The starting design is a 69-residue minibinder that lays its first and fourth helices and its C-terminal tail against a transferase from an unclassified Winogradskyella. All structures and outcomes here are computed, not measured.

Target: MLNNISYKFSILSNSIGVLKFWFIKLLYGNKLKTKRTFVVEKGAVIGIKDQGKISLNGKARLFKYAELKAKGNLTIGENFYLNKYSRVIAFSDISIGNNVTIAQFVSVLDHDHHYDFKGDDLVLEGYDTDKIQIGNNVWIADKAVVLKGVTIGNNVIVAANTVVNKDVPDNCIVAGVPFKIIKRLNE

Starting design: SEEEKREIARLVFGGQEDLVDLFLDDKSTSDEYAERFPDKSEADDARDMFRQQRRLLMRALNSKDPLVQ

Predicted starting complex, target first:
Amino acid sequence: MLNNISYKFSILSNSIGVLKFWFIKLLYGNKLKTKRTFVVEKGAVIGIKDQGKISLNGKARLFKYAELKAKGNLTIGENFYLNKYSRVIAFSDISIGNNVTIAQFVSVLDHDHHYDFKGDDLVLEGYDTDKIQIGNNVWIADKAVVLKGVTIGNNVIVAANTVVNKDVPDNCIVAGVPFKIIKRLNE
Amino acid sequence: SEEEKREIARLVFGGQEDLVDLFLDDKSTSDEYAERFPDKSEADDARDMFRQQRRLLMRALNSKDPLVQ
Repeated sequence: MLNNISYKFSILSNSIGVLKFWFIKLLYGNKLKTKRTFVVEKGAVIGIKDQGKISLNGKARLFKYAELKAKGNLTIGENFYLNKYSRVIAFSDISIGNNVTIAQFVSVLDHDHHYDFKGDDLVLEGYDTDKIQIGNNVWIADKAVVLKGVTIGNNVIVAANTVVNKDVPDNCIVAGVPFKIIKRLNE
Repeated sequence: SEEEKREIARLVFGGQEDLVDLFLDDKSTSDEYAERFPDKSEADDARDMFRQQRRLLMRALNSKDPLVQ
């Protein structure tokens, strides 16, 4: 009984999510390039401001309350999953390859507040940006953070709760704060 | 080596023991993982996501390279 009701609600929700997708396509026009229709789940955001552009070059899924935003260039390959409450926000440039899964509560930001000290006072003015590149076959696990200027290679697992503050080579698992390579994939 | 595999998986899943058990079980399926999601469309996409994650994790767990500290 409850499963049938939940199933009917999920079909309706997916239909609304597809309508949301096409409305967003209409809203942003040439700034949003897509090759596949996909469901925009409840609370998920695709946002483009300033000179921003988003390219999604294949299958994608934005789970509930996920955010995909750009003021600069955001390019994503095929088979992209952005799980609940995770965000990818490009102020300058973020490129993501194929077969990238981003788990829940992940932050991928190519920017940070510009700060300075004027006497004893901390002053936050504007943003510092540095591009992010993520390769192919990458899994970024729950609650990981990818900082500006990082390049993540191909065939990488970023373990849960990891802060990625420097480049990650191909074919490894990284973990921790600061991260260390904890395992190499078969070579 | 079995203990090493579990330790690596534990790090990847942030200590979520039920996900560690699910991914290490030889008989685990994407269907069991997807059952954690109440929405059928979410479950189908979770199934695809699980397959990508599991394939990459198993490459690491079956690697002959030692655990790096």

Binder Val12, Leu56 and Leu57 cover a hydrophobic patch around target Trp139 and Ile157. Binder Glu42, Asp45 and Asp48 pair with target Lys84, Arg61 and Lys59, while the tail follows target Ile181 to Asn186. Each round makes replacements in the parent sequence, the best binder so far.

Round 1. Binder Gln53 rests on target Trp139, and binder Ser63 hydrogen-bonds to the target's Arg184 backbone. Does p.Gln53Val/p.Ser63Trp favour or disfavour binding?

Prediction: It strongly disfavours binding. No reliable bound arrangement emerges, and the blame cannot be divided between the replacements.

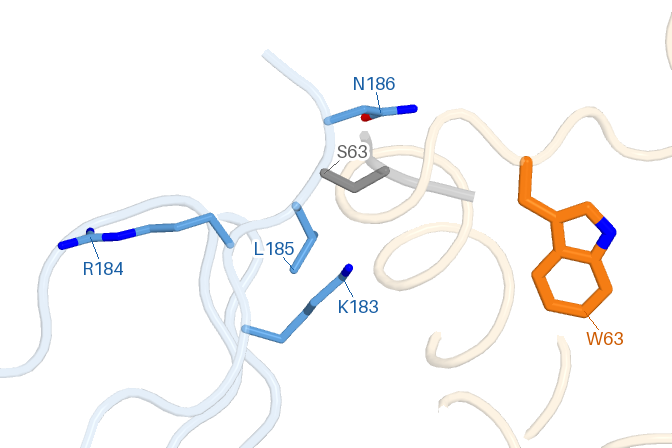
The p.Ser63Trp site, overlaid on the parent's pose, with the old side chain gray, the new one orange and target Lys183 to Asn186 blue. In every panel, a dashed line is a polar contact in that particular model; the description keeps to bonds found in a majority of the models.

Round 2. How would you classify p.Gln53Tyr, replacing that same glutamine against target Trp139: enhancing, neutral or detrimental?

Prediction: Severely detrimental. The binder cannot be placed with confidence, perhaps because a rigid ring does not fit where the flexible glutamine did.

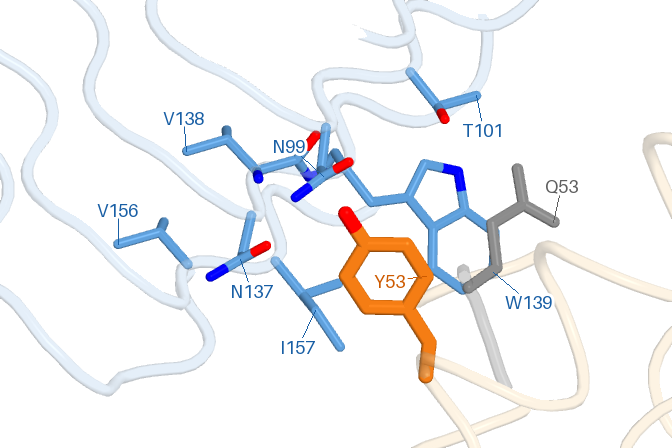
The p.Gln53Tyr site with target Thr101, Trp139 and Ile157.

Round 3. In the first helix, binder Val12 nestles against target Trp139, Ile157 and Ile173, with a backbone hydrogen bond to Ala160. How would you summarise the consequence of p.Val12Phe?

Prediction: Greatly reduced binding. The complex becomes uncertain, suggesting that this hydrophobic niche is too small for phenylalanine.

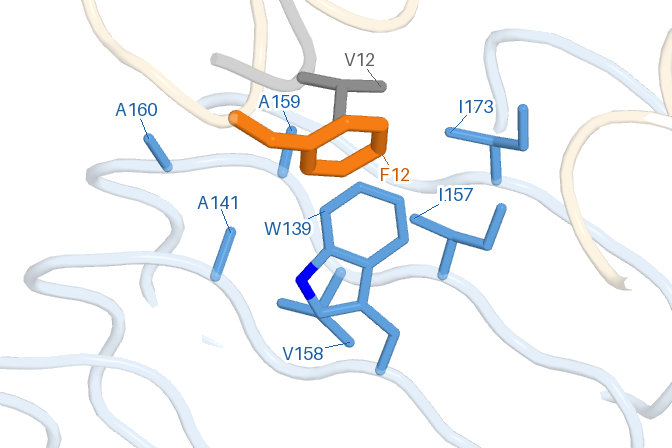
The p.Val12Phe site with target Trp139, Ile157 and Ala160.

Round 4. Binder Lys27 sits in a loop without lasting target contact. Does p.Lys27Ala make a stronger binder than the parent sequence, or a weaker one?

Prediction: A stronger one, and the replacement is kept. Alanine has no lasting contact either. Elsewhere, binder Asp39 trades target Ser10 for a salt bridge with target Lys64, and the tail loses contacts with target Ile182 and Lys183. These shifts do not clearly explain the gain.

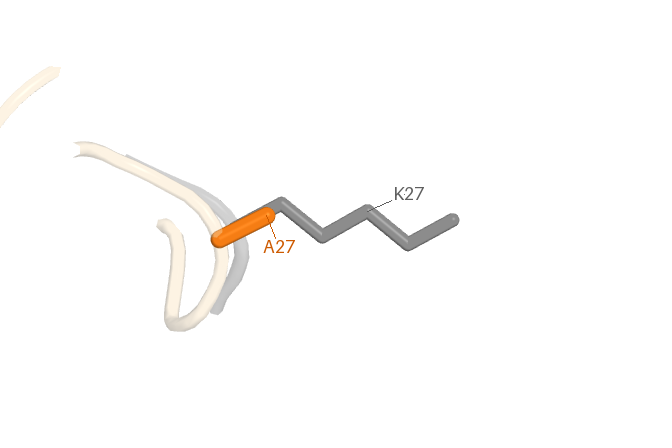
The p.Lys27Ala site, with no target residue near enough to draw.

Round 5. In the tail, the binder's own Lys64 grazes target Asn186. What is the expected outcome of p.Lys64His?

Prediction: Probably unchanged binding, so lysine stays. The histidine hydrogen-bonds to Asn186 through its backbone, an interaction that needs no particular side chain.

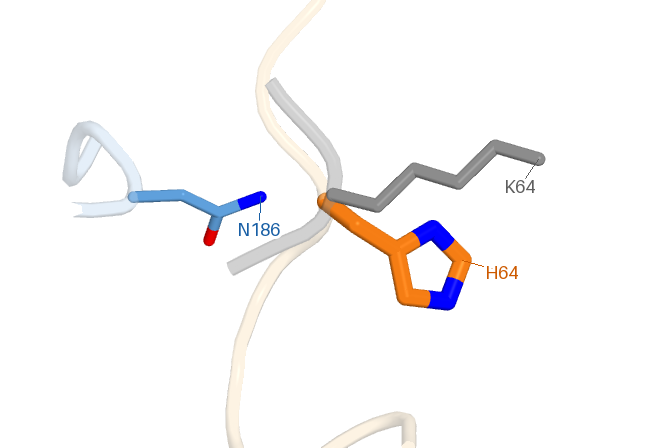
The p.Lys64His site with target Asn186.

Round 6. Binder Val12 touches target Trp139 and Ile157, while binder Glu42 forms salt bridges with target Lys64 and Lys84, close to the target's like-charged Glu41. Is p.Val12Tyr/p.Glu42Tyr a help, a hindrance or neither?

Prediction: A major hindrance, leaving no dependable pose. Crowding by a ring at position 12 would agree with round 3, though removing the glutamate's charge may also matter.

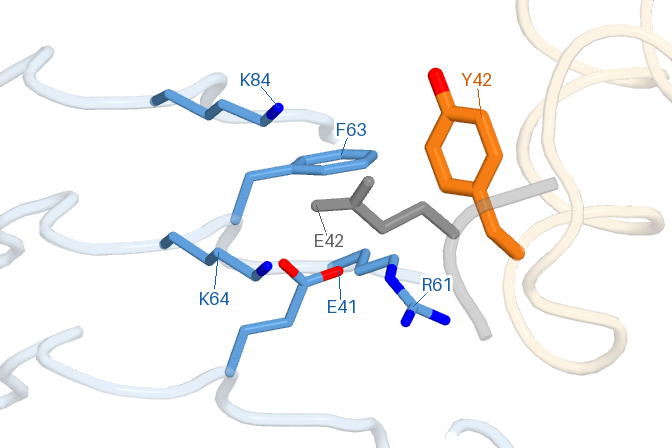
The p.Glu42Tyr site with target Glu41, Lys64 and Lys84.

Round 7. In the fourth helix, binder Leu57 leans on target Ile157. Does p.Leu57Trp favour or disfavour binding?

Prediction: It disfavours binding. Tryptophan meets target Trp139 instead, as binder Phe23 now does, while binder Asp45 loses its packing against target Tyr81. The extra bulk may nudge the helix from its seat.

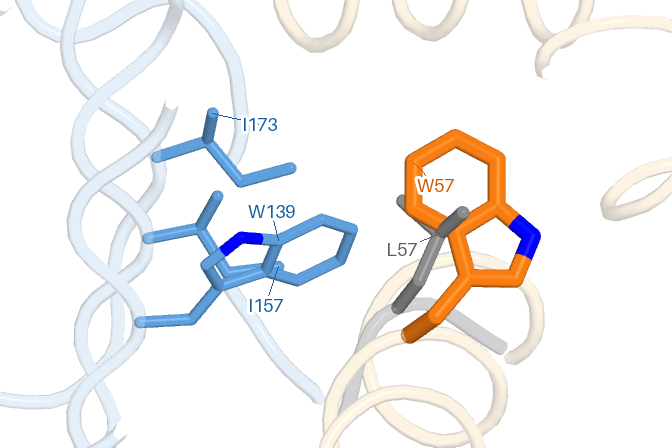
The p.Leu57Trp site with target Trp139, Ile157 and Ile173.

Round 8. Midway along that helix, binder Met49 lies across target Phe63, Tyr81 and Thr101. Is p.Met49Gln enhancing, neutral or detrimental?

Prediction: Detrimental. Glutamine keeps the latter two partners and hydrogen-bonds to target Asn83, but loses Phe63. This aromatic surface seems to suit nonpolar methionine better than an amide.

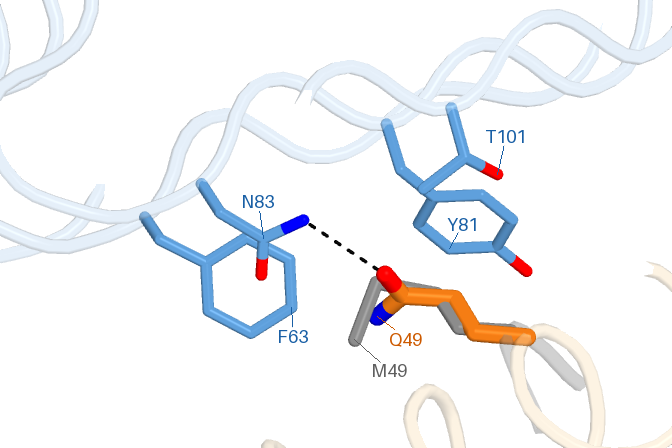
The p.Met49Gln site with target Phe63, Tyr81 and Asn83.

Round 9. Binder Gln52 skims the target around Asn79, Tyr81 and Thr101, and binder Leu56 presses on target Asn155 and Ile157. What, in brief, follows from p.Gln52His/p.Leu56Ser?

Prediction: Reduced binding. Both new residues make only glancing contact, and binder Met49 and Leu57 slip off target Thr101 and Ile157, respectively. Looser packing is a plausible cause, and either replacement could contribute.

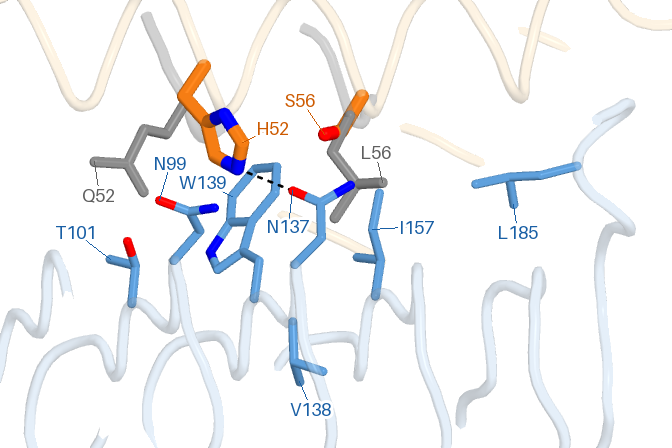
The p.Gln52His/p.Leu56Ser sites with target Asn99, Asn137 and Ile157.

Round 10. In the current parent sequence, neither helical Arg55 nor Val68 in the tail touches the target consistently. Which describes p.Arg55Lys/p.Val68Ile: a stronger binder or a weaker one?

Prediction: A stronger binder, and both replacements carry forward. Lys55 remains unengaged, but Ile68 settles against target Ile181, Ile182 and Arg184, pairing backbones with Ile182, which binder Leu67 also regains. A larger hydrophobic residue may help seat the tail, although neither replacement is tested alone.

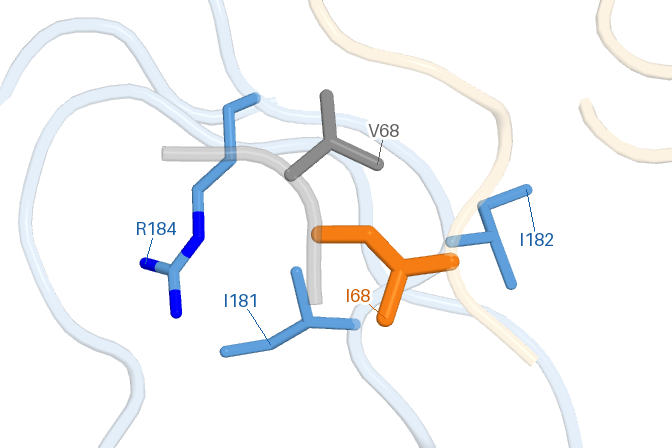
The p.Val68Ile site with target Ile181, Ile182 and Arg184, the parent overlaid on the variant's pose.

Round 11. Binder Leu56 now contacts target Asn155, Ile157 and Leu185. What would you expect from p.Leu56Ser alone?

Prediction: Probably much diminished binding. No convincing complex forms, and small, polar serine presumably leaves the hydrophobic patch uncovered. This makes it a likely contributor in round 9 too.

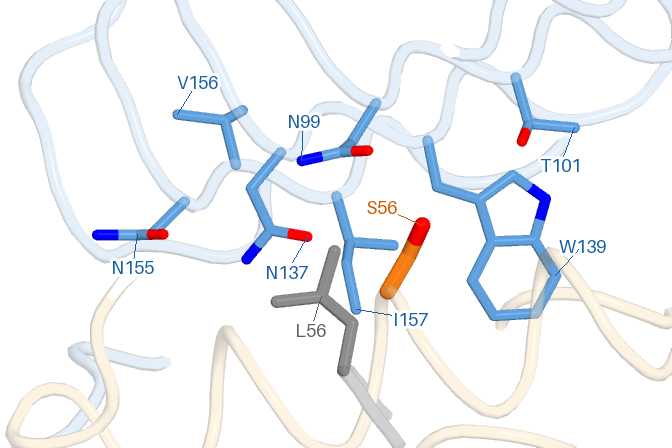
The p.Leu56Ser site with target Trp139, Asn155 and Ile157.

Round 12. Binder Pro66, in the tail, brushes target Lys183. What is your verdict on p.Pro66Leu: help, hindrance or neither?

Prediction: A hindrance. Leucine finds no stable partner, and distant contacts rearrange, with binder Glu42 losing its salt bridge to target Lys64. Proline's rigidity may help shape the tail.

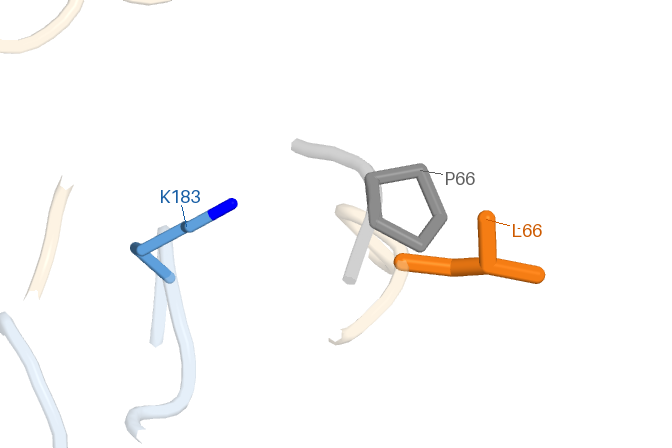
The p.Pro66Leu site with target Lys183.

Round 13. Binder Gln52 only just reaches target Asn79, Tyr81, Asn99 and Thr101. Does p.Gln52Arg favour or disfavour binding?

Prediction: It favours binding and joins the parent sequence. Arginine lies against Asn79, Tyr81 and Asn99, hydrogen-bonding to Thr101 and the Asn79 backbone. Its length and hydrogen-bond donors probably let it engage a polar surface that glutamine merely approaches.

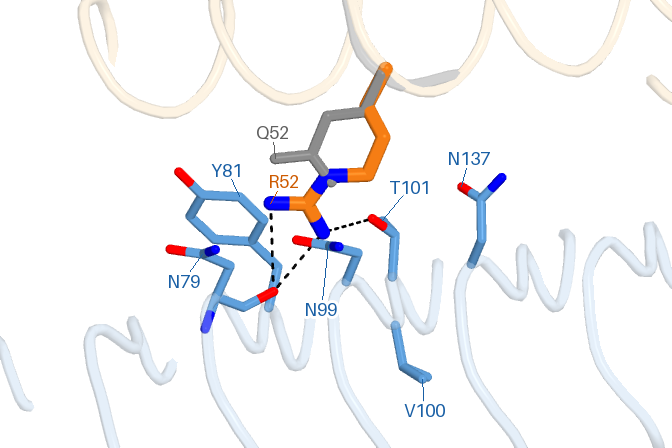
The p.Gln52Arg site with target Asn79, Tyr81, Asn99 and Thr101.

Round 14. Near the fourth helix's end, binder Ala60 sits on target Ile173 and Leu185. Would you class p.Ala60Gly as enhancing, neutral or detrimental?

Prediction: Neutral, so alanine stays. Glycine makes only faint contact, but binder Arg59 gains hydrogen bonds to target Asn186 as binder Ser63 loses one. The gains and losses may cancel.

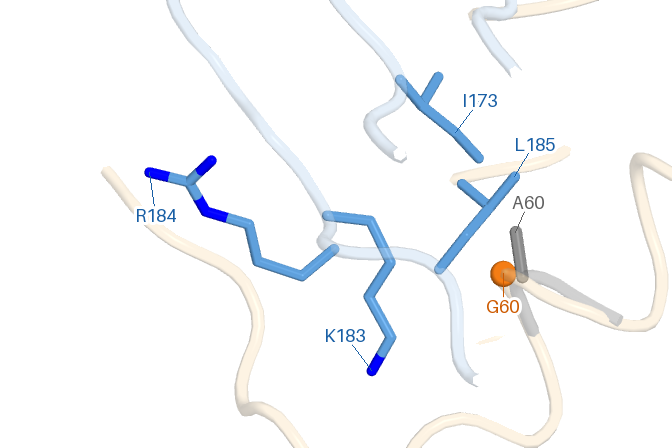
The p.Ala60Gly site with target Ile173 and Leu185.

Round 15. At that helix's other end, binder Ser41 hydrogen-bonds to target Ser13 and, through its backbone, to target Ser10, Asn14 and Arg61. How would you sum up p.Ser41Asp?

Prediction: Reduced binding. Aspartate touches Ser10 and Asn14 but retains only the hydrogen bond to Arg61. A small hydroxyl apparently fits this polar site better than a carboxylate.

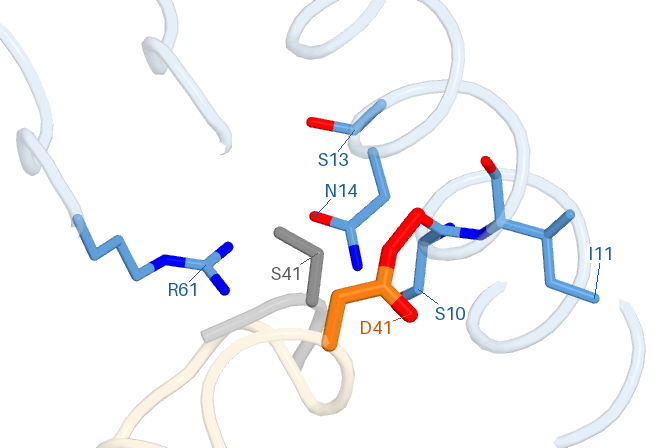
The p.Ser41Asp site with target Ser10, Ser13, Asn14 and Arg61.

Round 16. Binder Asp65, in the tail, lightly contacts target Asn186. Is the p.Asp65Gly variant a stronger binder or a weaker one?

Prediction: Neither; it binds about equally and is not kept. Glycine's backbone hydrogen-bonds to target Lys183, and binder Leu67 meets target Ile182, but added flexibility may offset these gains.

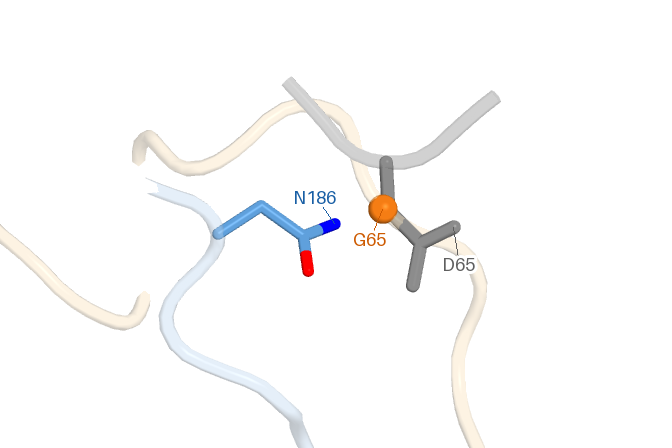
The p.Asp65Gly site with target Asn186.

Round 17. In the first helix, binder Leu11 rests against target Ile182. What outcome is expected for p.Leu11Phe?

Prediction: Probably unchanged binding, and leucine remains. Phenylalanine keeps that contact and reaches target Ala175, so there appears to be room for a ring but little reward.

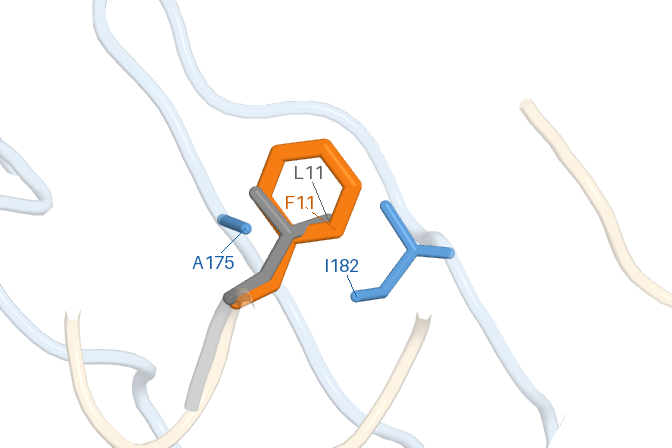
The p.Leu11Phe site with target Ala175 and Ile182.

The best design carries p.Lys27Ala/p.Gln52Arg/p.Arg55Lys/p.Val68Ile. It has a confidently modelled interface and is predicted to bind far better than the start.

Final design: SEEEKREIARLVFGGQEDLVDLFLDDASTSDEYAERFPDKSEADDARDMFRRQRKLLMRALNSKDPLIQ

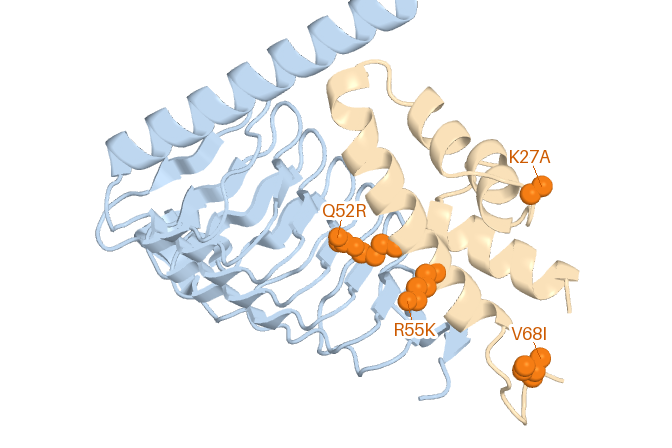
The final complex, with the target pale blue, the binder pale orange and side chains that differ from the start as orange spheres.

The predictions favour a binder that covers target Trp139 and Ile157 with moderately sized side chains: aliphatic Val12, Leu56 and Leu57, accompanied by Gln53. Binder Phe13 also meets Trp139, but the aromatic replacements tried at 12, 53 and 57 all fare poorly, as does serine at 56. Around target Tyr81, the preference is for nonpolar methionine at binder position 49 and long, hydrogen-bonding arginine at 52. The polar end of the interface suits a small serine at 41, with binder Glu42, Asp45 and Asp48 facing the target's lysines and Arg61.

At the periphery, the predictions favour alanine at binder position 27, proline at 66, and Lys55 together with Ile68, although Ile68's contacts do not persist in the final model. Positions 11, 60, 64 and 65 tolerate the replacements tried. Above all, avoid crowding or uncovering the hydrophobic patch, and do not assume that a new hydrogen bond repays lost packing.